The target is a DUF3850 domain-containing protein from Eubacteriales, and the sequence shown may be just one domain of it.

Target sequence: MKLHELKILPKFYEKVTSGEKRFEIRKDDRHFKVGDLIRLSEFDNDYTGRDCLFEIIYKLDGGNYGLEKGYCILSIKPYRTDTYLGLTR

The site takes in helical residues Tyr13 and Thr17, strand residues including Arg50 to Phe54 and Pro78, and loops around Gly49 and from Tyr79 to Arg89.

The binder is a nanobody, numbered sequentially along its chain.

Starting sequence: QVQLQESGGGLVQAGGSLRLSCAASGYTVSNLPNGWYRQAPGKEREFVAAIRKGGRTYYADSVKGRFTISRDNAKNTVYLQMNSLKPEDTAVYYCAALELTKIIRGYWGQGTQVTVSS

The two are predicted to dock like this:
Amino acid sequence: MKLHELKILPKFYEKVTSGEKRFEIRKDDRHFKVGDLIRLSEFDNDYTGRDCLFEIIYKLDGGNYGLEKGYCILSIKPYRTDTYLGLTR
Amino acid sequence: QVQLQESGGGLVQAGGSLRLSCAASGYTVSNLPNGWYRQAPGKEREFVAAIRKGGRTYYADSVKGRFTISRDNAKNTVYLQMNSLKPEDTAVYYCAALELTKIIRGYWGQGTQVTVSS
């Protein structure tokens, strides 16, 4: 299980934390895998001091369905664990 | 709105001690898990210590026995007592609070520099 740290615009931060947006479209430069975690850190010219954690539950690779090769769509769900330790795991 | 402000960083000799403070607003420190993280130049941010709502504490192996996280509910402040400091402890230290609802949301301060000279 790997933790990926990604920036997210404030408007999308609001959508993922509300549950309205449950996916991320990203260039696959991090080798995202199902079961990995992503930390989406709100960024607007600088980090705002807010972030949130999600687990990758599905990955659609690009090169089909109009998605450019080298990109992927990540299906994500909120990350929850009783062993979490307030941290990043 | 949750806000966190760290203070207490500085330059200290190896073997010395520092106490970091994290003044919190927008929530009560006993109602959320709070933690300390650090980031050295060129490295990823790493976990240091956490305190849960019920007061149970957790530490990274590298600081266990040397660092103590605590809180003062009357001052709405979280502390990190750092003893027996080593040059490897040199980093920017961040206070964090976590909202544990449907989504784990992190709130972070701007950080305070700790430099441990050998």

All structures and outcomes here are model predictions, untested by experiment. Each step makes substitutions in the template, the best binder so far. The starting template has no reliably placed complex, and without one we cannot say what a residue touches.

## Step 1

What happens with Lys102Thr, which shortens and neutralizes a side chain in CDR3, the third binding loop?

Prediction: The effect is negative. Placement stays uncertain, so contacts offer no explanation.

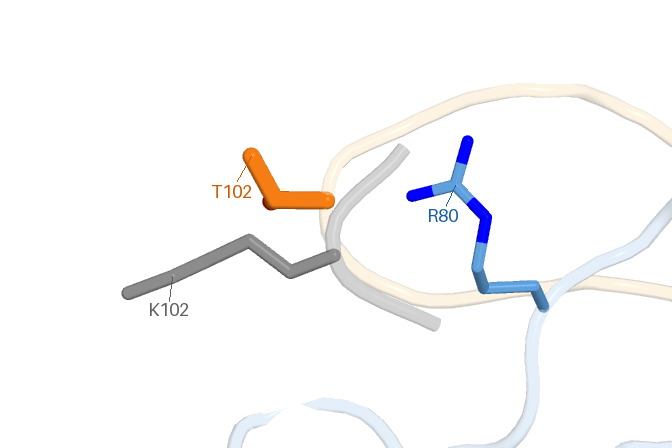
Lys102Thr near target Arg80, with the old side chain gray, the new one orange and target residues blue. Each close-up shows one of several predicted models, with close polar atoms joined by dashes; some don't hold up in repeat predictions, and the text doesn't count them.

## Step 2

How does CDR3 take Leu100Asn + Arg105Pro, adding a polar amide and a backbone-constraining ring?

Prediction: The pair comes out behind. The complex remains unresolved, and neither substitution can be singled out.

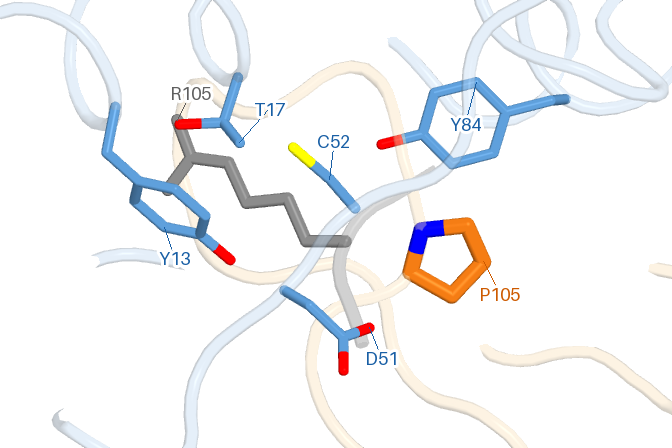
Arg105Pro with target Tyr13, Thr17, Asp51 and Cys52.

## Step 3

What about an aromatic ring in place of the CDR3 lysine, Lys102Tyr?

Prediction: The calculation disfavors it. Like threonine, tyrosine gives no dependable binding arrangement.

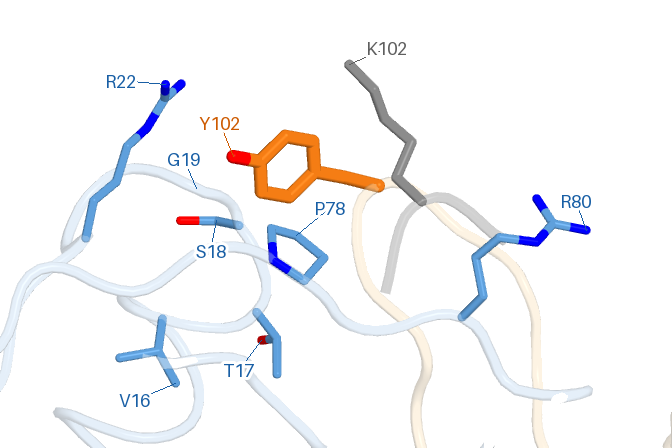
Lys102Tyr with target Thr17, Arg22, Pro78 and Arg80.

## Step 4

Lys102Asp + Tyr107Asp makes CDR3 markedly more acidic. Which way does the design move?

Prediction: It ranks worse. With the docking uncertain, we cannot tell whether charge is the cause.

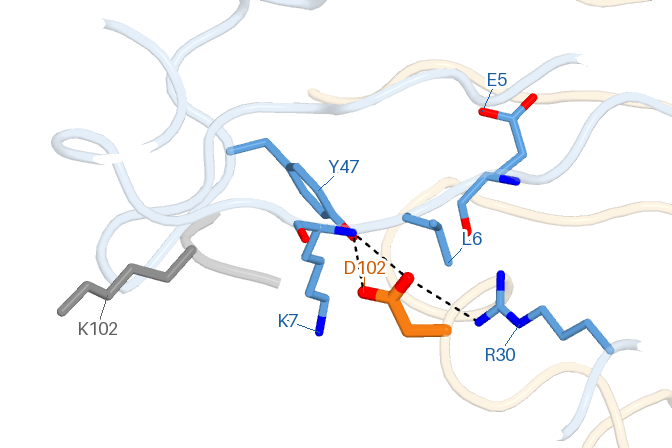
Lys102Asp near target Lys7, Arg30 and Tyr47, with the old binder overlaid on the new pose.

## Step 5

Leu98Phe + Leu100Ser + Ile103His trades aliphatic CDR3 side chains for rings and a hydroxyl. What follows?

Prediction: The combined effect is negative, and no trustworthy interface emerges.

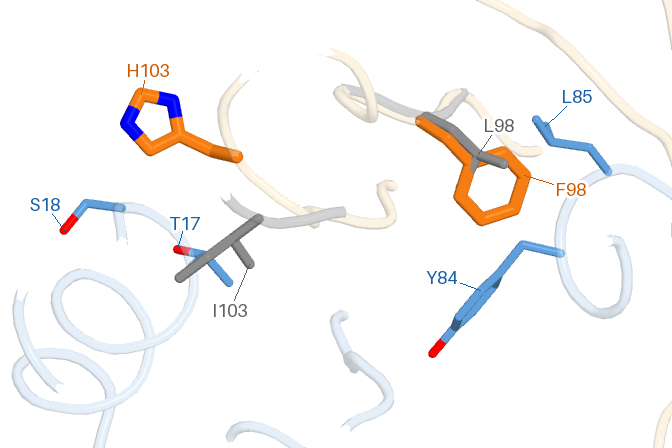
Ile103His + Leu98Phe near target Thr17, Tyr84 and Leu85, with the old binder superposed on the new pose.

## Step 6

Does it matter where CDR3 carries its charge? Ile104Lys + Arg105Ile reverses the order of hydrophobic and basic neighbors.

Prediction: The swap comes out behind, with no reliable contacts to say why.

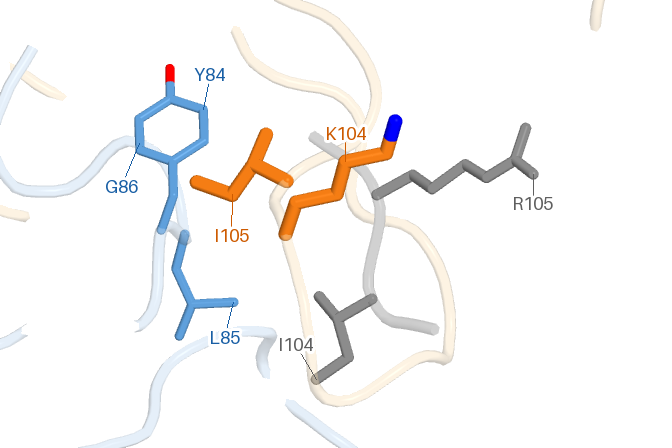
Ile104Lys + Arg105Ile near target Tyr84, Leu85 and Gly86, with the old binder overlaid on the new pose.

## Step 7

Ile103Phe keeps this CDR3 position hydrophobic but enlarges it. How does it fare?

Prediction: It ranks worse, and the nanobody's position remains in doubt.

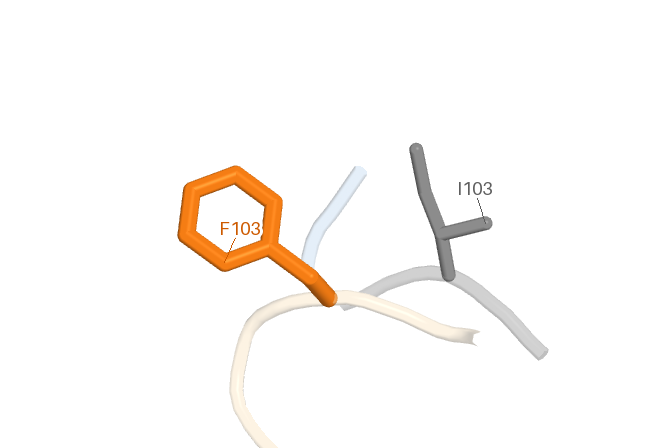
Ile103Phe, with the old binder overlaid on the new pose and no target residue near enough to draw.

## Step 8

What does Gly106Lys do, putting a long cation at a flexible point in CDR3?

Prediction: Lysine is disfavored. Glycine allows unusual backbone angles, which might matter, but no credible complex supports that guess.

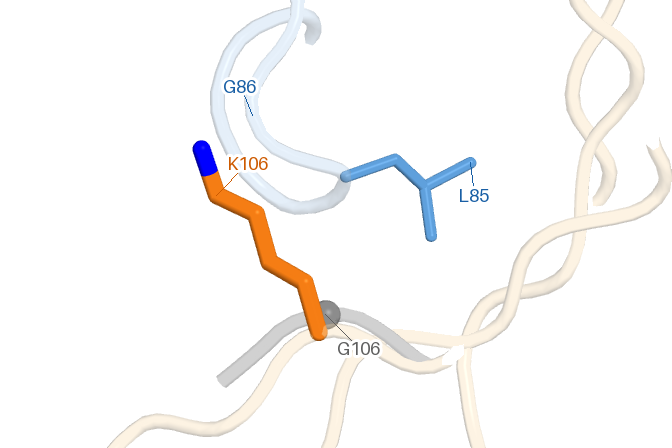
Gly106Lys near target Leu85 and Gly86, with the old binder superposed on the new pose.

## Step 9

Leu98Gly + Arg105Tyr removes one CDR3 side chain and makes another aromatic. What is the balance?

Prediction: The net effect is negative, and the binding mode stays undefined.

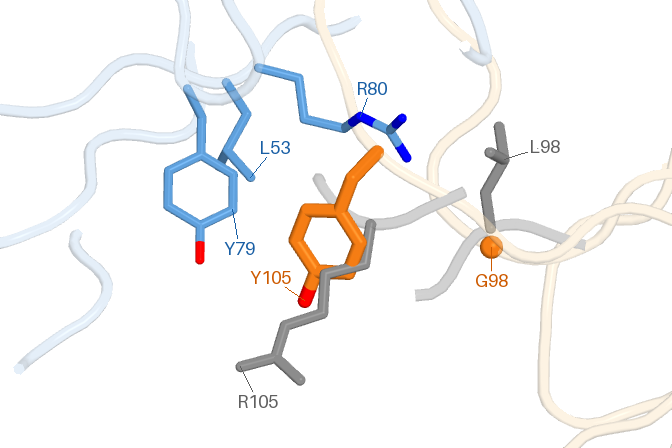
Arg105Tyr + Leu98Gly near target Leu53, Tyr79 and Arg80, with the old binder overlaid on the new pose.

## Step 10

What does trimming one carbon from CDR3, through Ile103Val, do?

Prediction: Valine comes out behind, again without a settled complex. Both larger and smaller hydrophobic replacements trail isoleucine here.

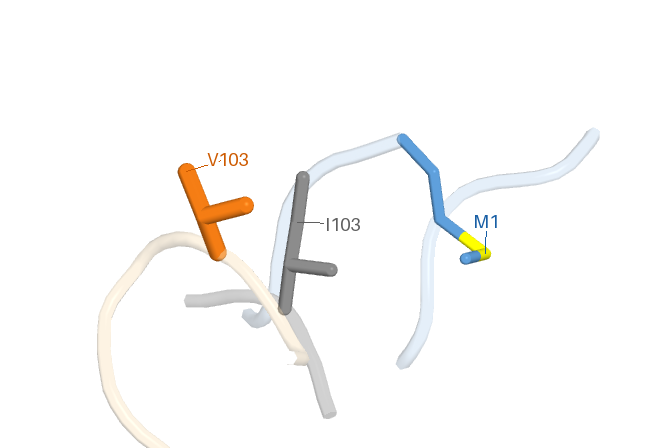
Ile103Val near target Met1, with the old binder superposed on the new pose.

## Step 11

How do beta-branched residues near the ends of CDR3 fare, in Leu98Val + Tyr107Ile?

Prediction: The calculation disfavors the pair, and gives no firm contacts to interpret.

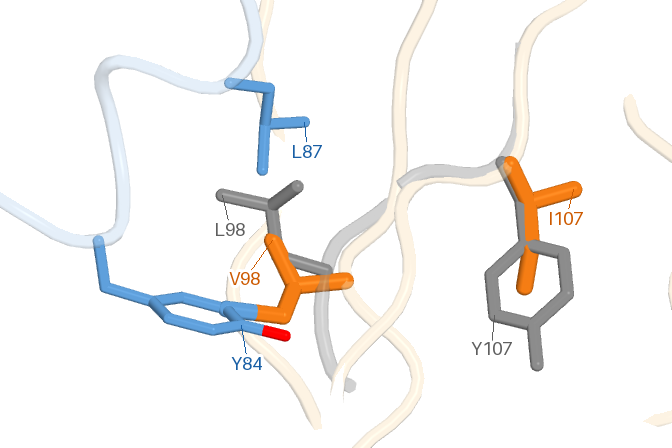
Leu98Val + Tyr107Ile near target Tyr84 and Leu87, with the old binder overlaid on the new pose.

## Step 12

And a neutral, polar replacement for the CDR3 glycine, Gly106Gln?

Prediction: It ranks worse, with placement still unclear. Since lysine also loses, having a long side chain may matter more than its charge.

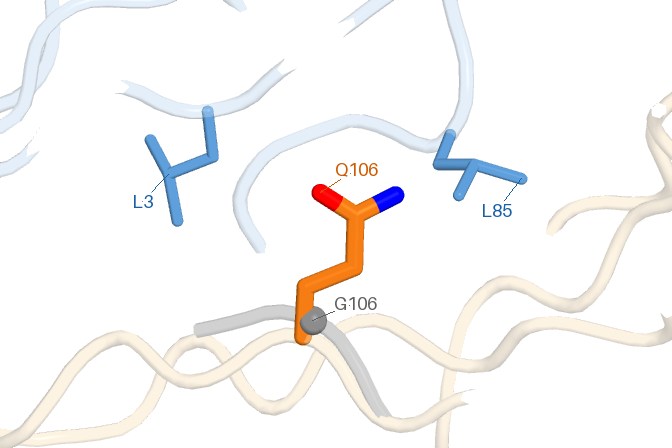
Gly106Gln near target Leu3 and Leu85, with the old binder superposed on the new pose.

## Step 13

Arg105Leu exchanges a CDR3 charge for a hydrocarbon. What changes?

Prediction: The two come out about level, and the template stays. The charge seems dispensable in this poorly placed binder.

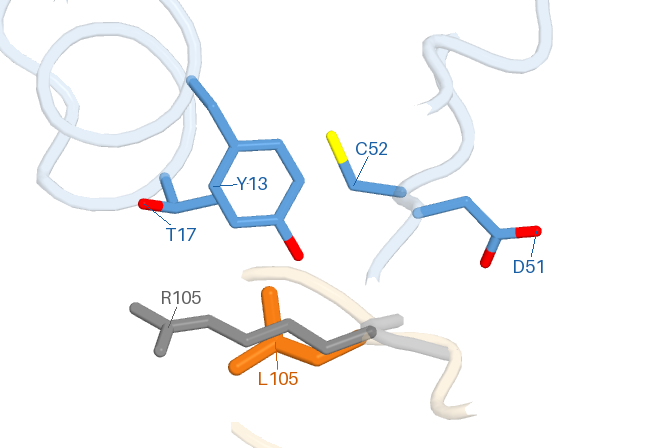
Arg105Leu with target Tyr13, Thr17, Asp51 and Cys52.

## Step 14

What if Tyr58Thr + Lys102Pro + Arg105Ala shrinks side chains in both CDR2 and CDR3?

Prediction: The set comes out behind, leaving the interface undetermined.

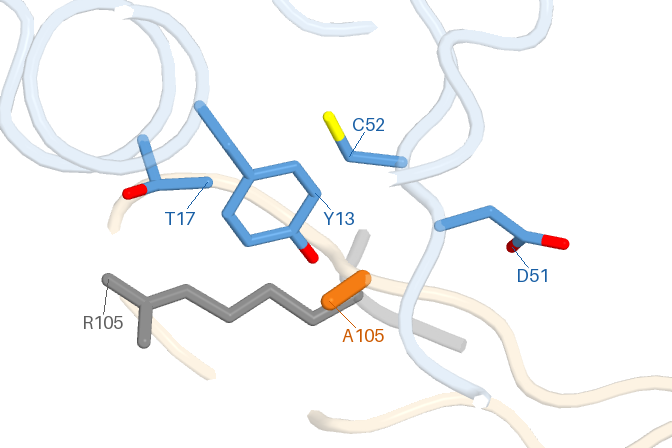
Arg105Ala with target Tyr13, Thr17, Asp51 and Cys52.

## Step 15

Lys102Tyr + Ile103Asn + Arg105His gives CDR3 new hydrogen-bonding groups and less positive charge. Where does it land?

Prediction: It is disfavored, and there is no reliable docking to explain the loss.

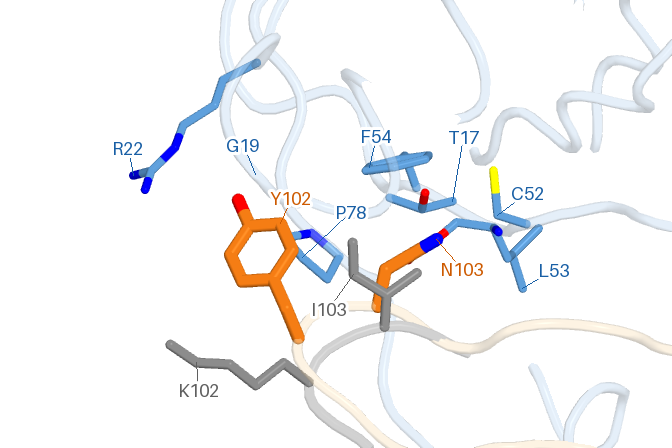
Ile103Asn + Lys102Tyr with target Thr17, Arg22, Leu53 and Pro78.

## Step 16

What comes of Leu100Gly + Lys102Thr, which lightens the middle of CDR3?

Prediction: The effect is negative, and the complex is still uncertain. The starting sequence remains the template.

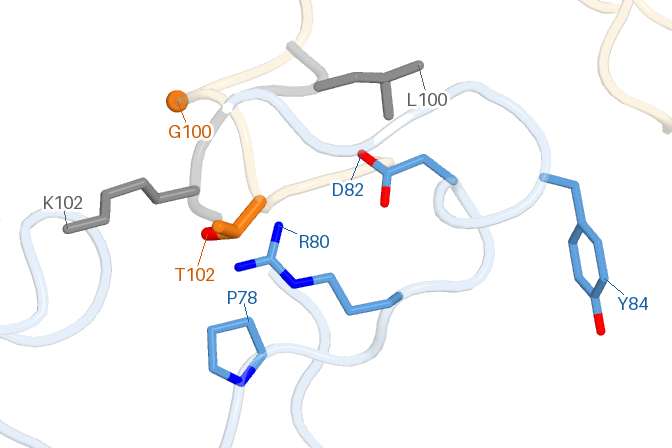
Lys102Thr + Leu100Gly with target Pro78, Arg80, Asp82 and Tyr84.

## Step 17

What does Ile104Val do, shortening a CDR3 side chain while keeping its branch?

Prediction: It ranks better and becomes the template. A credible complex now appears: binder Val104 makes a backbone-to-backbone hydrogen bond with target Leu53 and rests against Leu53 and Arg80. Valine suits extended backbones, and its smaller size may let the loop lie closer to the target strand. That is an inference, since there is no dependable isoleucine complex to compare.

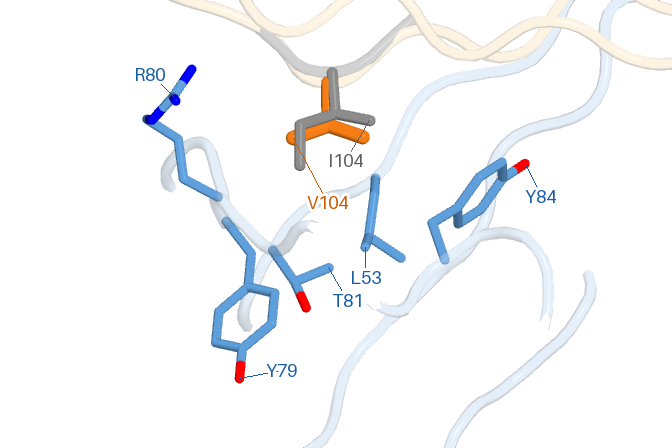
Ile104Val with target Leu53, Arg80, Thr81 and Tyr84.

## Step 18

In the template, CDR2's Tyr58 lies against target Leu87. In CDR3, Leu98 contacts target Tyr84 and Leu85, while Lys102 grazes Pro78. What does Tyr58Asn + Leu98Ala + Lys102Thr do?

Prediction: It comes out far ahead, and all three substitutions are carried forward. Asn58 only brushes target Gly86, Ala98 sits against Tyr84 and Leu87, and Thr102 lightly touches Pro78 and Arg80. Elsewhere, binder Pro33 in CDR1 gains contact with target Leu87 and Thr88, and Arg52 in CDR2 with Thr88.

Smaller side chains may let the target's C-terminal loop settle against the nanobody, though no single substitution can take the credit. Lys102Thr loses alone in step 1, and other small residues at 58 and 98 appear in losing combinations, so context probably matters.

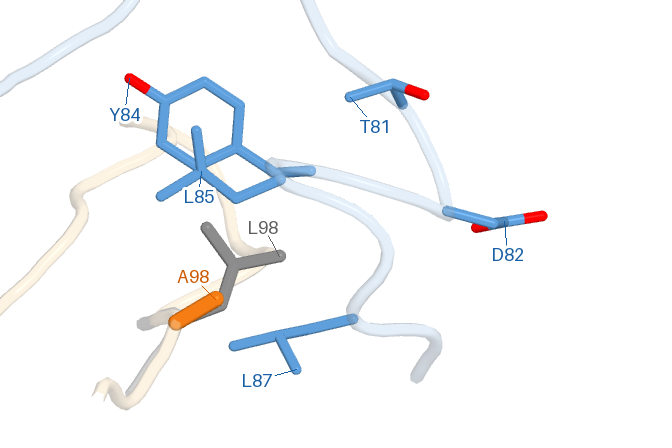
Leu98Ala with target Tyr84, Leu85 and Leu87.

## Step 19

At the base of CDR3, binder Ala96 just reaches target Leu87, and within the loop Thr101 skims target Arg80. How does Ala96Gly + Thr101Lys fare?

Prediction: The effect is positive, and the pair joins the template. Gly96 and Lys101 keep the same faint contacts, while binder Ala98 loses its packing with target Tyr84, and Val104 with Thr81. These contacts do not explain the gain.

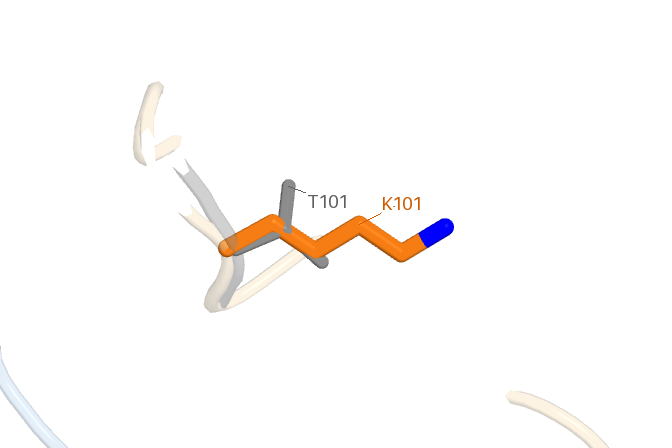
Thr101Lys, with no target residue near enough to draw.

## What the target wants

The best design overall is Tyr58Asn + Ala96Gly + Leu98Ala + Thr101Lys + Lys102Thr + Ile104Val. It ranks far better than the start, with a confidently modelled interface.

Final sequence: QVQLQESGGGLVQAGGSLRLSCAASGYTVSNLPNGWYRQAPGKEREFVAAIRKGGRTNYADSVKGRFTISRDNAKNTVYLQMNSLKPEDTAVYYCGAAELKTIVRGYWGQGTQVTVSS

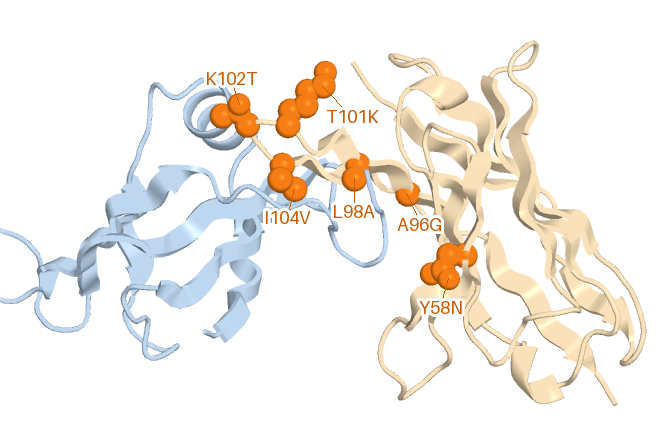
The final complex, with the target pale blue, the binder pale orange and side chains that differ from the start as orange spheres.

The predictions favor a binder that pairs its backbone with the target's strand. Binder Val104, Gly106 and framework Trp108 make backbone hydrogen bonds with target Leu53, Asp51 and Gly49 respectively. Around this pairing, binder Ile103 packs against target Thr17 and Pro78, Val104 against Leu53 and Tyr84, Arg105 against Thr17, and Tyr107 against Arg50. Trp108 also contacts target Leu85 and hydrogen-bonds to Asp51.

The target's C-terminal loop is held largely by hydrophobic and aromatic side chains. Binder Tyr37 hydrogen-bonds to the backbone of target Leu85 and packs against Leu85 and Leu87, while fellow framework residue Phe47 covers Gly86. Binder Pro33 and Ala98 meet target Leu87, and Pro33 and Arg52 meet Thr88. Binder Leu100 lies against target Tyr84, Thr88 and Arg89, with a backbone hydrogen bond to the last.

The calculations favor isoleucine at 103, valine at 104, glycine at 106 and, as a group, smaller residues at 58, 98 and 102. They argue against long side chains at 106 and resizing 103. Replacing Leu100 or Tyr107 also looks unpromising, though that happens only in combinations. These cautions all come from a template with no reliable placement, so they are tentative for the final design.